Editing a nanobody against an Arcanobacterium universal stress protein

The starting design is a nanobody that lies across a helix and a neighbouring strand of its target, a universal stress protein from Arcanobacterium. Every structure here is modelled, and every gain, loss or tie is a computational estimate.

Target sequence: MTVLIPVRASDLECEAINFGIEYVQTHNEQLRVFLDFASMPQDFANLAEYIQEQIGNLTQKLADAGVDFRVDPVLNGEDLVEKIAAVVDPHGTDTVIVTLKSKTSQVKVQLGSQIQRILLDVPCSVLVRRPSVPDLSAK

Starting nanobody, numbered sequentially along the chain: EVQLVESGGGLVQAGGSLRLSCAASGSLALLPEIGWYRQAPGKQRVVVASIYPGDVTNYSNSVKGRFTISRDNAKNTVYLQMNSLKPEDTAVYYCWLRFIDGVEYWGQGTQVTVSS

Here is the predicted structure of the unmutated complex.
Amino acid sequence: MTVLIPVRASDLECEAINFGIEYVQTHNEQLRVFLDFASMPQDFANLAEYIQEQIGNLTQKLADAGVDFRVDPVLNGEDLVEKIAAVVDPHGTDTVIVTLKSKTSQVKVQLGSQIQRILLDVPCSVLVRRPSVPDLSAK
Amino acid sequence: EVQLVESGGGLVQAGGSLRLSCAASGSLALLPEIGWYRQAPGKQRVVVASIYPGDVTNYSNSVKGRFTISRDNAKNTVYLQMNSLKPEDTAVYYCWLRFIDGVEYWGQGTQVTVSS
């Protein structure tokens, strides 16, 4: 049983990774993170070094948390949804966790086209999270 | 283009050890993942062990504590030390590399057979 989470390579401190870590620790499952580089410009200077750094930082974070993990980079020209669908066992109990994107008010959310494709094209359970509302009471 | 040549497979008694080697014709530096997969008869090819950047390793639960993946970048070689072998470890073992551009290379596979 694997918990699968798509994450943008520029956002390794996102709530989705932390939620995934806690989830698999509670259920003693494998965490598989799809690290999405697809939004990077093809001519980005030092792209190879950047990819290495982000994968190294994420895998170190997961190793430090003591979870059973796998990290799959999704590179420019690859399709994130198809990569996820290819590894899911349609007869198993895998779960994809996605986090909705906040709108302008940070309380309202939107359903992005990639999440819509996951819901329709990935043959497993999908857990849809709302993003946390920032705590503004600390003033 | 990278060629991968595995060696070290064979027949071994349960409880025994084998060391698999994978010689690459190119550099192993700056790879997003280096690993070993295995395919048991009638089953899908599954990951056994991986090395990520910064030498972070990951193992499948079925081999943790028994198998160790390592690499020698000076020799362009990846190793899999397999200890306390079980009949369930019987499979064809494949070396696998992933490059930054998404290109993947597979070795030809080496048979490991563990007899009871």

The binder's CDR2 spans both elements: Pro53 and Val56 rest on the helix, while Tyr52 and Asn58 hydrogen-bond to the strand's backbone. In CDR1, the backbones of Leu30 and Leu31 bond to target Gln52, and Glu33 pairs with target Arg70. In CDR3, Arg98 pairs with target Glu78, and Ile100 leans on target Ala48 and Ile51.

1. Does p.Pro53Gly make the binder bind better? No, predicted binding is far worse. Pro53 sits against Gln52 and Ile55 of the target helix, whereas the glycine variant cannot be placed reliably. Glycine removes nonpolar surface and frees the backbone, and either could unsettle CDR2.

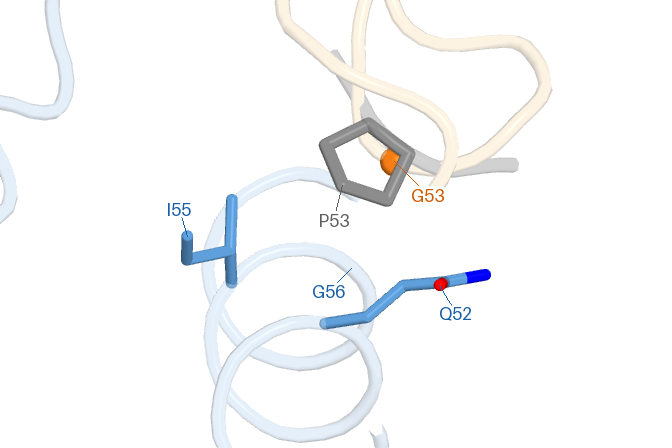
The site of p.Pro53Gly, with the old side chain gray, the new residue orange, and target Gln52, Ile55 and Gly56 blue. These views use one predicted model apiece and draw its polar contacts as dashes; the text counts only contacts that most of the models share.

2. Does p.Leu30Tyr + p.Glu33Asp raise, lower or preserve binding? It lowers predicted binding sharply. Leu30's contact with target Gln52 and Glu33's salt bridge to target Arg70 give way to an uncertain arrangement. The shorter aspartate may not reach Arg70, or tyrosine may crowd the helix; this step cannot separate the two.

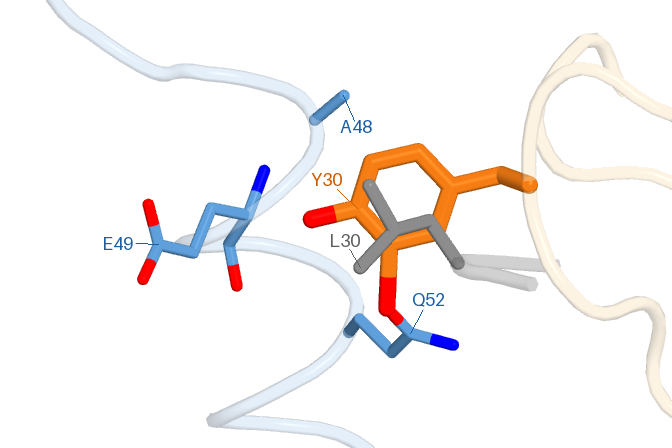
p.Leu30Tyr beside target Ala48, Glu49 and Gln52.

3. What is expected of p.Pro53Phe + p.Phe99Lys + p.Asp101Thr? Binding is likely impaired relative to the best design so far. Phe53 keeps proline's contact with target Gln52 but not Ile55. Lys99 gives up a faint touch on target Leu75, which Thr101 still grazes. Binder Lys64 gains a hydrogen bond to target Gly66, while Leu30 and Leu31 release Gln52. No single edit can be blamed.

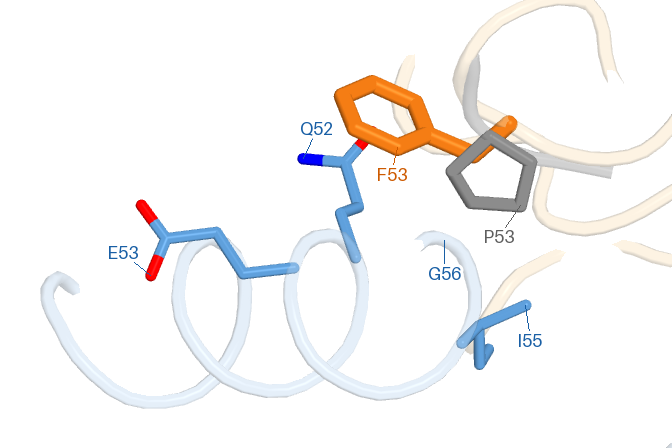
p.Pro53Phe with target Gln52, Glu53, Ile55 and Gly56.

4. Is the p.Tyr52Met + p.Asn58Tyr variant worse at binding? Yes, it is predicted to be much worse, with no dependable binding position. The original side chains hydrogen-bond to the target backbone, Tyr52 at Val71 and Asn58 at Phe69. Methionine lacks the hydroxyl and tyrosine is much longer than asparagine, so both anchors may be lost.

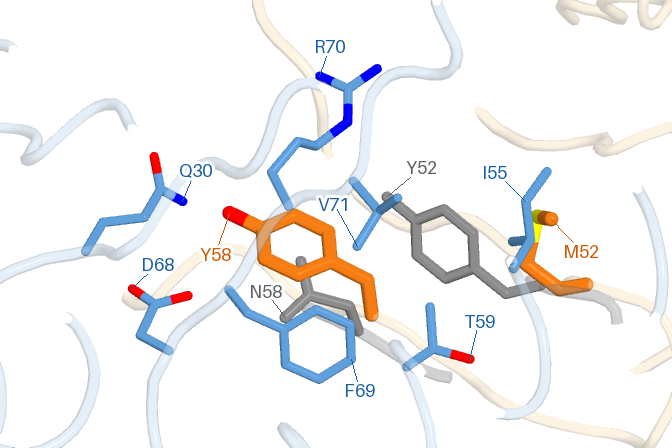
p.Tyr52Met + p.Asn58Tyr laid onto the earlier pose, with target residues including Asp68, Phe69 and Val71.

5. Can p.Tyr52His + p.Pro53Gln out-bind the best design so far? No, it is predicted to fall far short. The old residues both cover target Ile55, and Tyr52 also lies against Thr59, Phe69 and Val71. The variant finds no convincing fit, perhaps because histidine has less reach and both replacements are polar for this largely oily patch.

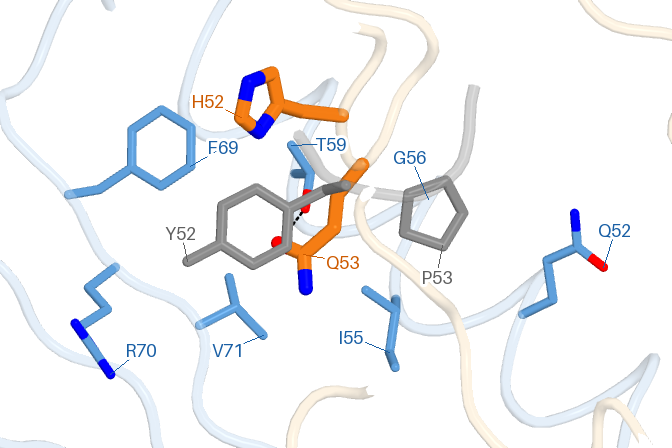
p.Tyr52His + p.Pro53Gln near target Gln52, Ile55, Phe69 and Val71.

6. Is p.Leu31Val + p.Pro53Asn + p.Ile100Arg enhancing, neutral or detrimental? It is strongly detrimental to computed affinity. Leu31 bonds to target Gln52 through its backbone, while Pro53 and Ile100 supply nonpolar contact along the helix. An amide and a charge plausibly suit that surface poorly, but the variant's placement is too uncertain to tell.

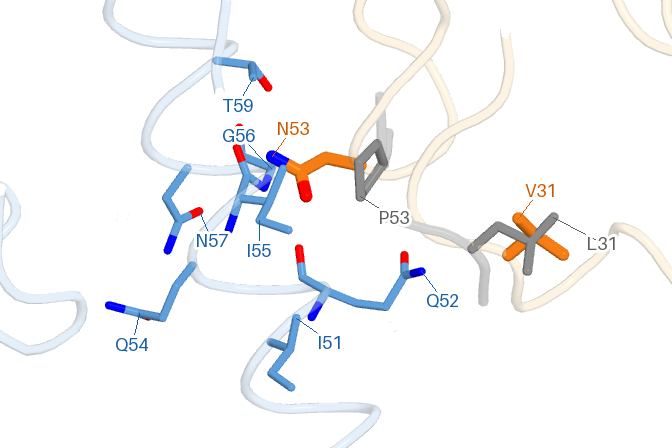
p.Pro53Asn and p.Leu31Val laid onto the earlier pose, near target Ile51, Gln52 and Ile55.

7. Does p.Ile100Phe improve binding? No, predicted binding drops. The ring meets target Ile51 and Gln52, where isoleucine meets Ala48 and Ile51. Binder Leu30 and Leu31 lose their bonds to Gln52, and Arg98 trades target Glu78 for Asp72, nearing the like-charged Arg70. The larger side chain seems to shift the surrounding loops.

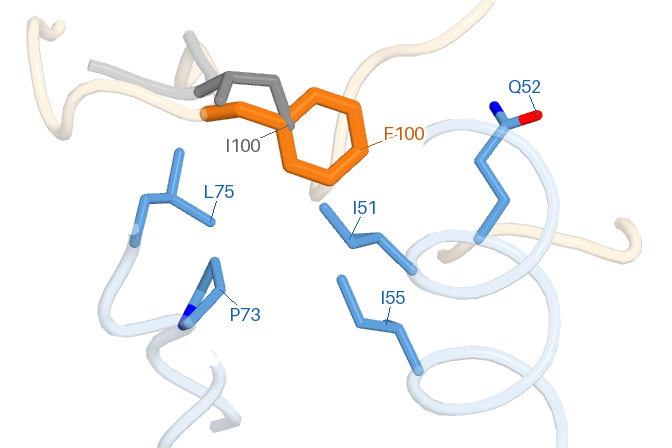
p.Ile100Phe, with the old binder laid onto the new pose, among target Ile51, Gln52, Ile55, Pro73 and Leu75.

8. Does p.Tyr52Leu raise, lower or preserve binding? It lowers modelled binding greatly and leaves the binder without a trustworthy position. Leucine is hydrophobic, but offers neither tyrosine's broad ring nor its hydrogen bond to target Val71. Since this edit stands alone, it suggests that oiliness is not enough here.

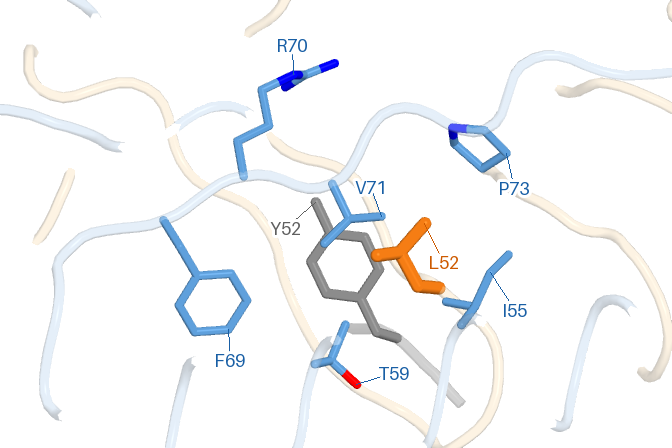
p.Tyr52Leu facing target Ile55, Thr59, Phe69 and Val71.

9. What is the expected outcome of p.Pro53Phe + p.Asp55Gly + p.Tyr59His? Binding is likely improved, and this becomes the best design so far. As in step 3, Phe53 rests on target Gln52, CDR1 releases that residue, and Lys64 bonds to target Gly66. This time binder Asn58 and Asn61 also add hydrogen bonds to target Asp68. Gly55 has no lasting contact and His59 only brushes Asp68, so any help from them is probably indirect, perhaps through the shape of CDR2.

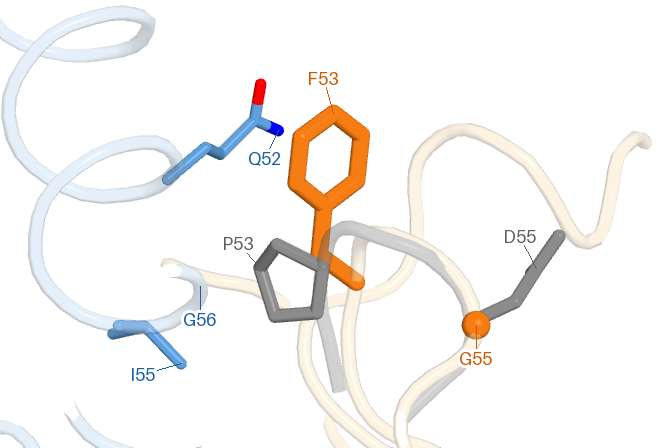
p.Pro53Phe and p.Asp55Gly with target Gln52, Ile55 and Gly56.

10. Is the p.Pro32Leu variant worse at binding? No, it is predicted to be better, and the edit is kept. Proline hardly reaches target Ile55, whereas leucine settles against both Ile55 and Pro73, and binder Ile100 gains contact with target Leu75. This added nonpolar contact apparently outweighs losing the Glu33 salt bridge and Val47 contact with target Arg70, along with Tyr52's packing against Val71.

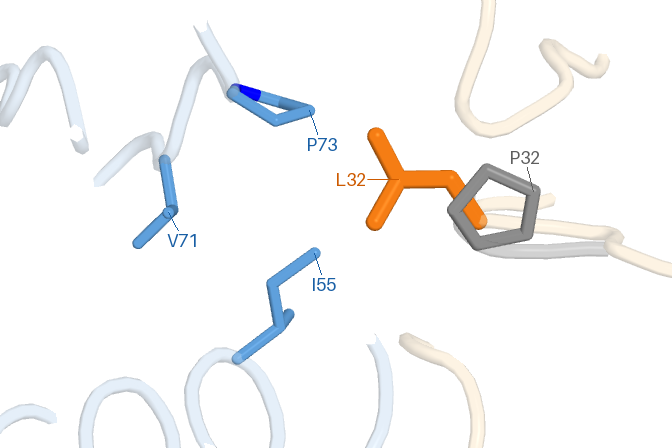
p.Pro32Leu with target Ile55, Val71 and Pro73.

11. Can p.Leu30Ser + p.Leu32Tyr + p.Tyr52Phe out-bind the best design so far? No, it falls short in the prediction. Ser30 loses a marginal contact with the helix. Phe52 still lies against target Thr59 and Phe69 but cannot hydrogen-bond to Val71; Tyr32 makes that bond instead, while still covering Ile55 and Pro73. The exchange may be an imperfect one, since binder Asn58 loses its bond to target Asp68 and Ile100 leaves Leu75.

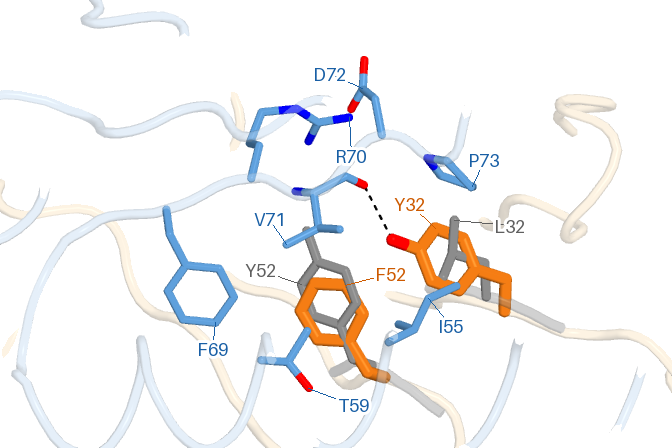
p.Tyr52Phe and p.Leu32Tyr with target residues including Ile55, Phe69, Val71 and Pro73.

12. Is p.Gly54Asn + p.Trp96Gly enhancing, neutral or detrimental? It enhances predicted affinity, and both edits are carried forward. Asn54 hydrogen-bonds to target Thr59, where glycine offers nothing, and position 96 has no stable contact before or after. Binder Glu33 regains its salt bridge to target Arg70, Tyr37 presses against that arginine, and Asn58 nestles against Asp68. The new hydrogen bond is a plausible cause, but removing tryptophan's bulk could also matter.

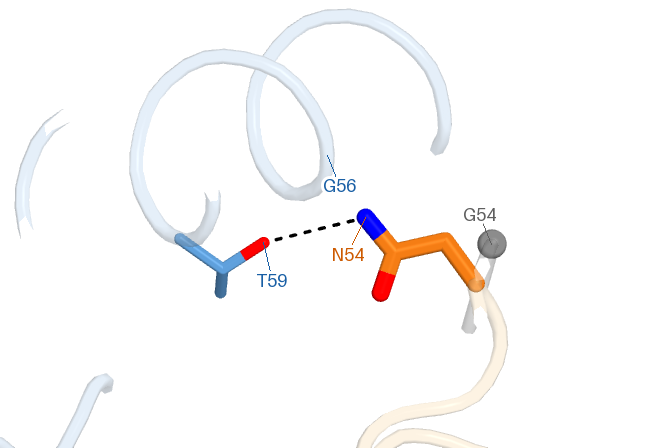
p.Gly54Asn beside target Gly56 and Thr59.

13. Does p.Asn58Leu + p.His59Phe + p.Ile100Met make the binder bind better? No, it is expected to bind worse. Leu58 still touches target Phe69 but cannot make asparagine's hydrogen bonds to Asp68 and the Phe69 backbone. Phe59 drifts out of contact, and Met100 keeps target Ile55 while swapping Leu75 for Gln52. Binder Glu33, Tyr37 and Asn61 lose contacts too. Stripping polar partners from the strand is a likely cost, though it is not isolated.

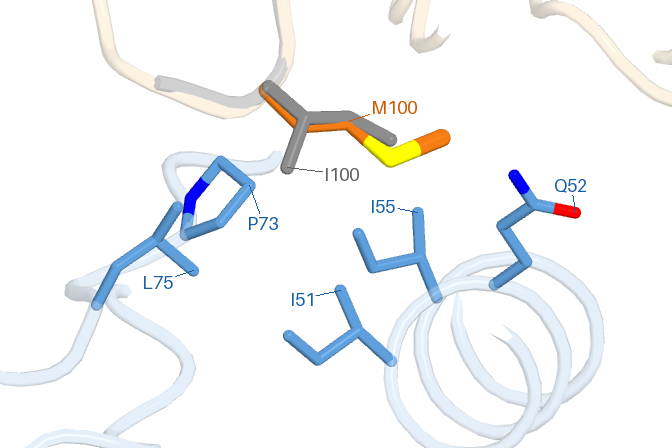
p.Ile100Met among target Ile51, Gln52, Ile55, Pro73 and Leu75.

14. Does p.Leu30His raise, lower or preserve binding? It roughly preserves predicted binding and is not adopted. Leu30 by now only skims target Ala48 and Gln52, and histidine skims Gln52, so little seems to be at stake.

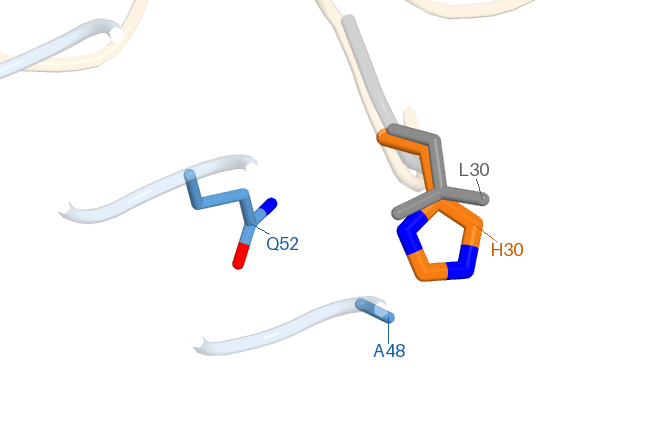
p.Leu30His near target Ala48 and Gln52.

15. What is expected of p.Leu30Ser? Binding is likely comparable, and leucine stays. Serine also makes only glancing contact with target Gln52. This tolerance suggests that the loss in step 11 comes from position 32 or 52, although the background design differs.

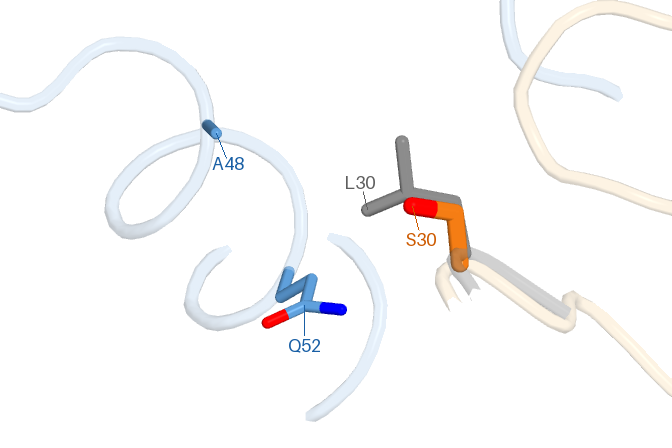
p.Leu30Ser near target Ala48 and Gln52.

The best design overall comes from step 12 and carries p.Pro32Leu + p.Pro53Phe + p.Gly54Asn + p.Asp55Gly + p.Tyr59His + p.Trp96Gly. Its interface is modelled with confidence, and it is predicted to bind far better than the start.

Final sequence: EVQLVESGGGLVQAGGSLRLSCAASGSLALLLEIGWYRQAPGKQRVVVASIYFNGVTNHSNSVKGRFTISRDNAKNTVYLQMNSLKPEDTAVYYCGLRFIDGVEYWGQGTQVTVSS

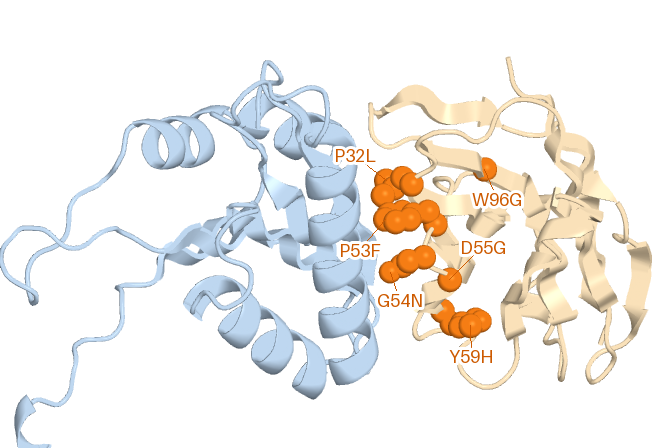
The final complex, with the target pale blue, the binder pale orange, and side chains that differ from the start as orange spheres.

The predictions favor nonpolar cover over target Ile55, Pro73 and Leu75, supplied by binder Leu32, Phe53 and Ile100. Along the strand and adjoining loop they favor polar side chains of the right reach: Tyr52 for the Val71 backbone, Asn58 for Asp68 and the Phe69 backbone, Glu33 and Tyr37 for Arg70, and Arg98 for Asp72. Binder Asn54 adds a hydrogen bond to target Thr59, while position 30 tolerates histidine or serine.

They disfavor leucine at binder position 52, glycine at 53 and phenylalanine at 100, each tested alone. Other replacements of Tyr52, Asn58 or Ile100, and polar residues at 53, also look best avoided, though that evidence comes only from combined edits.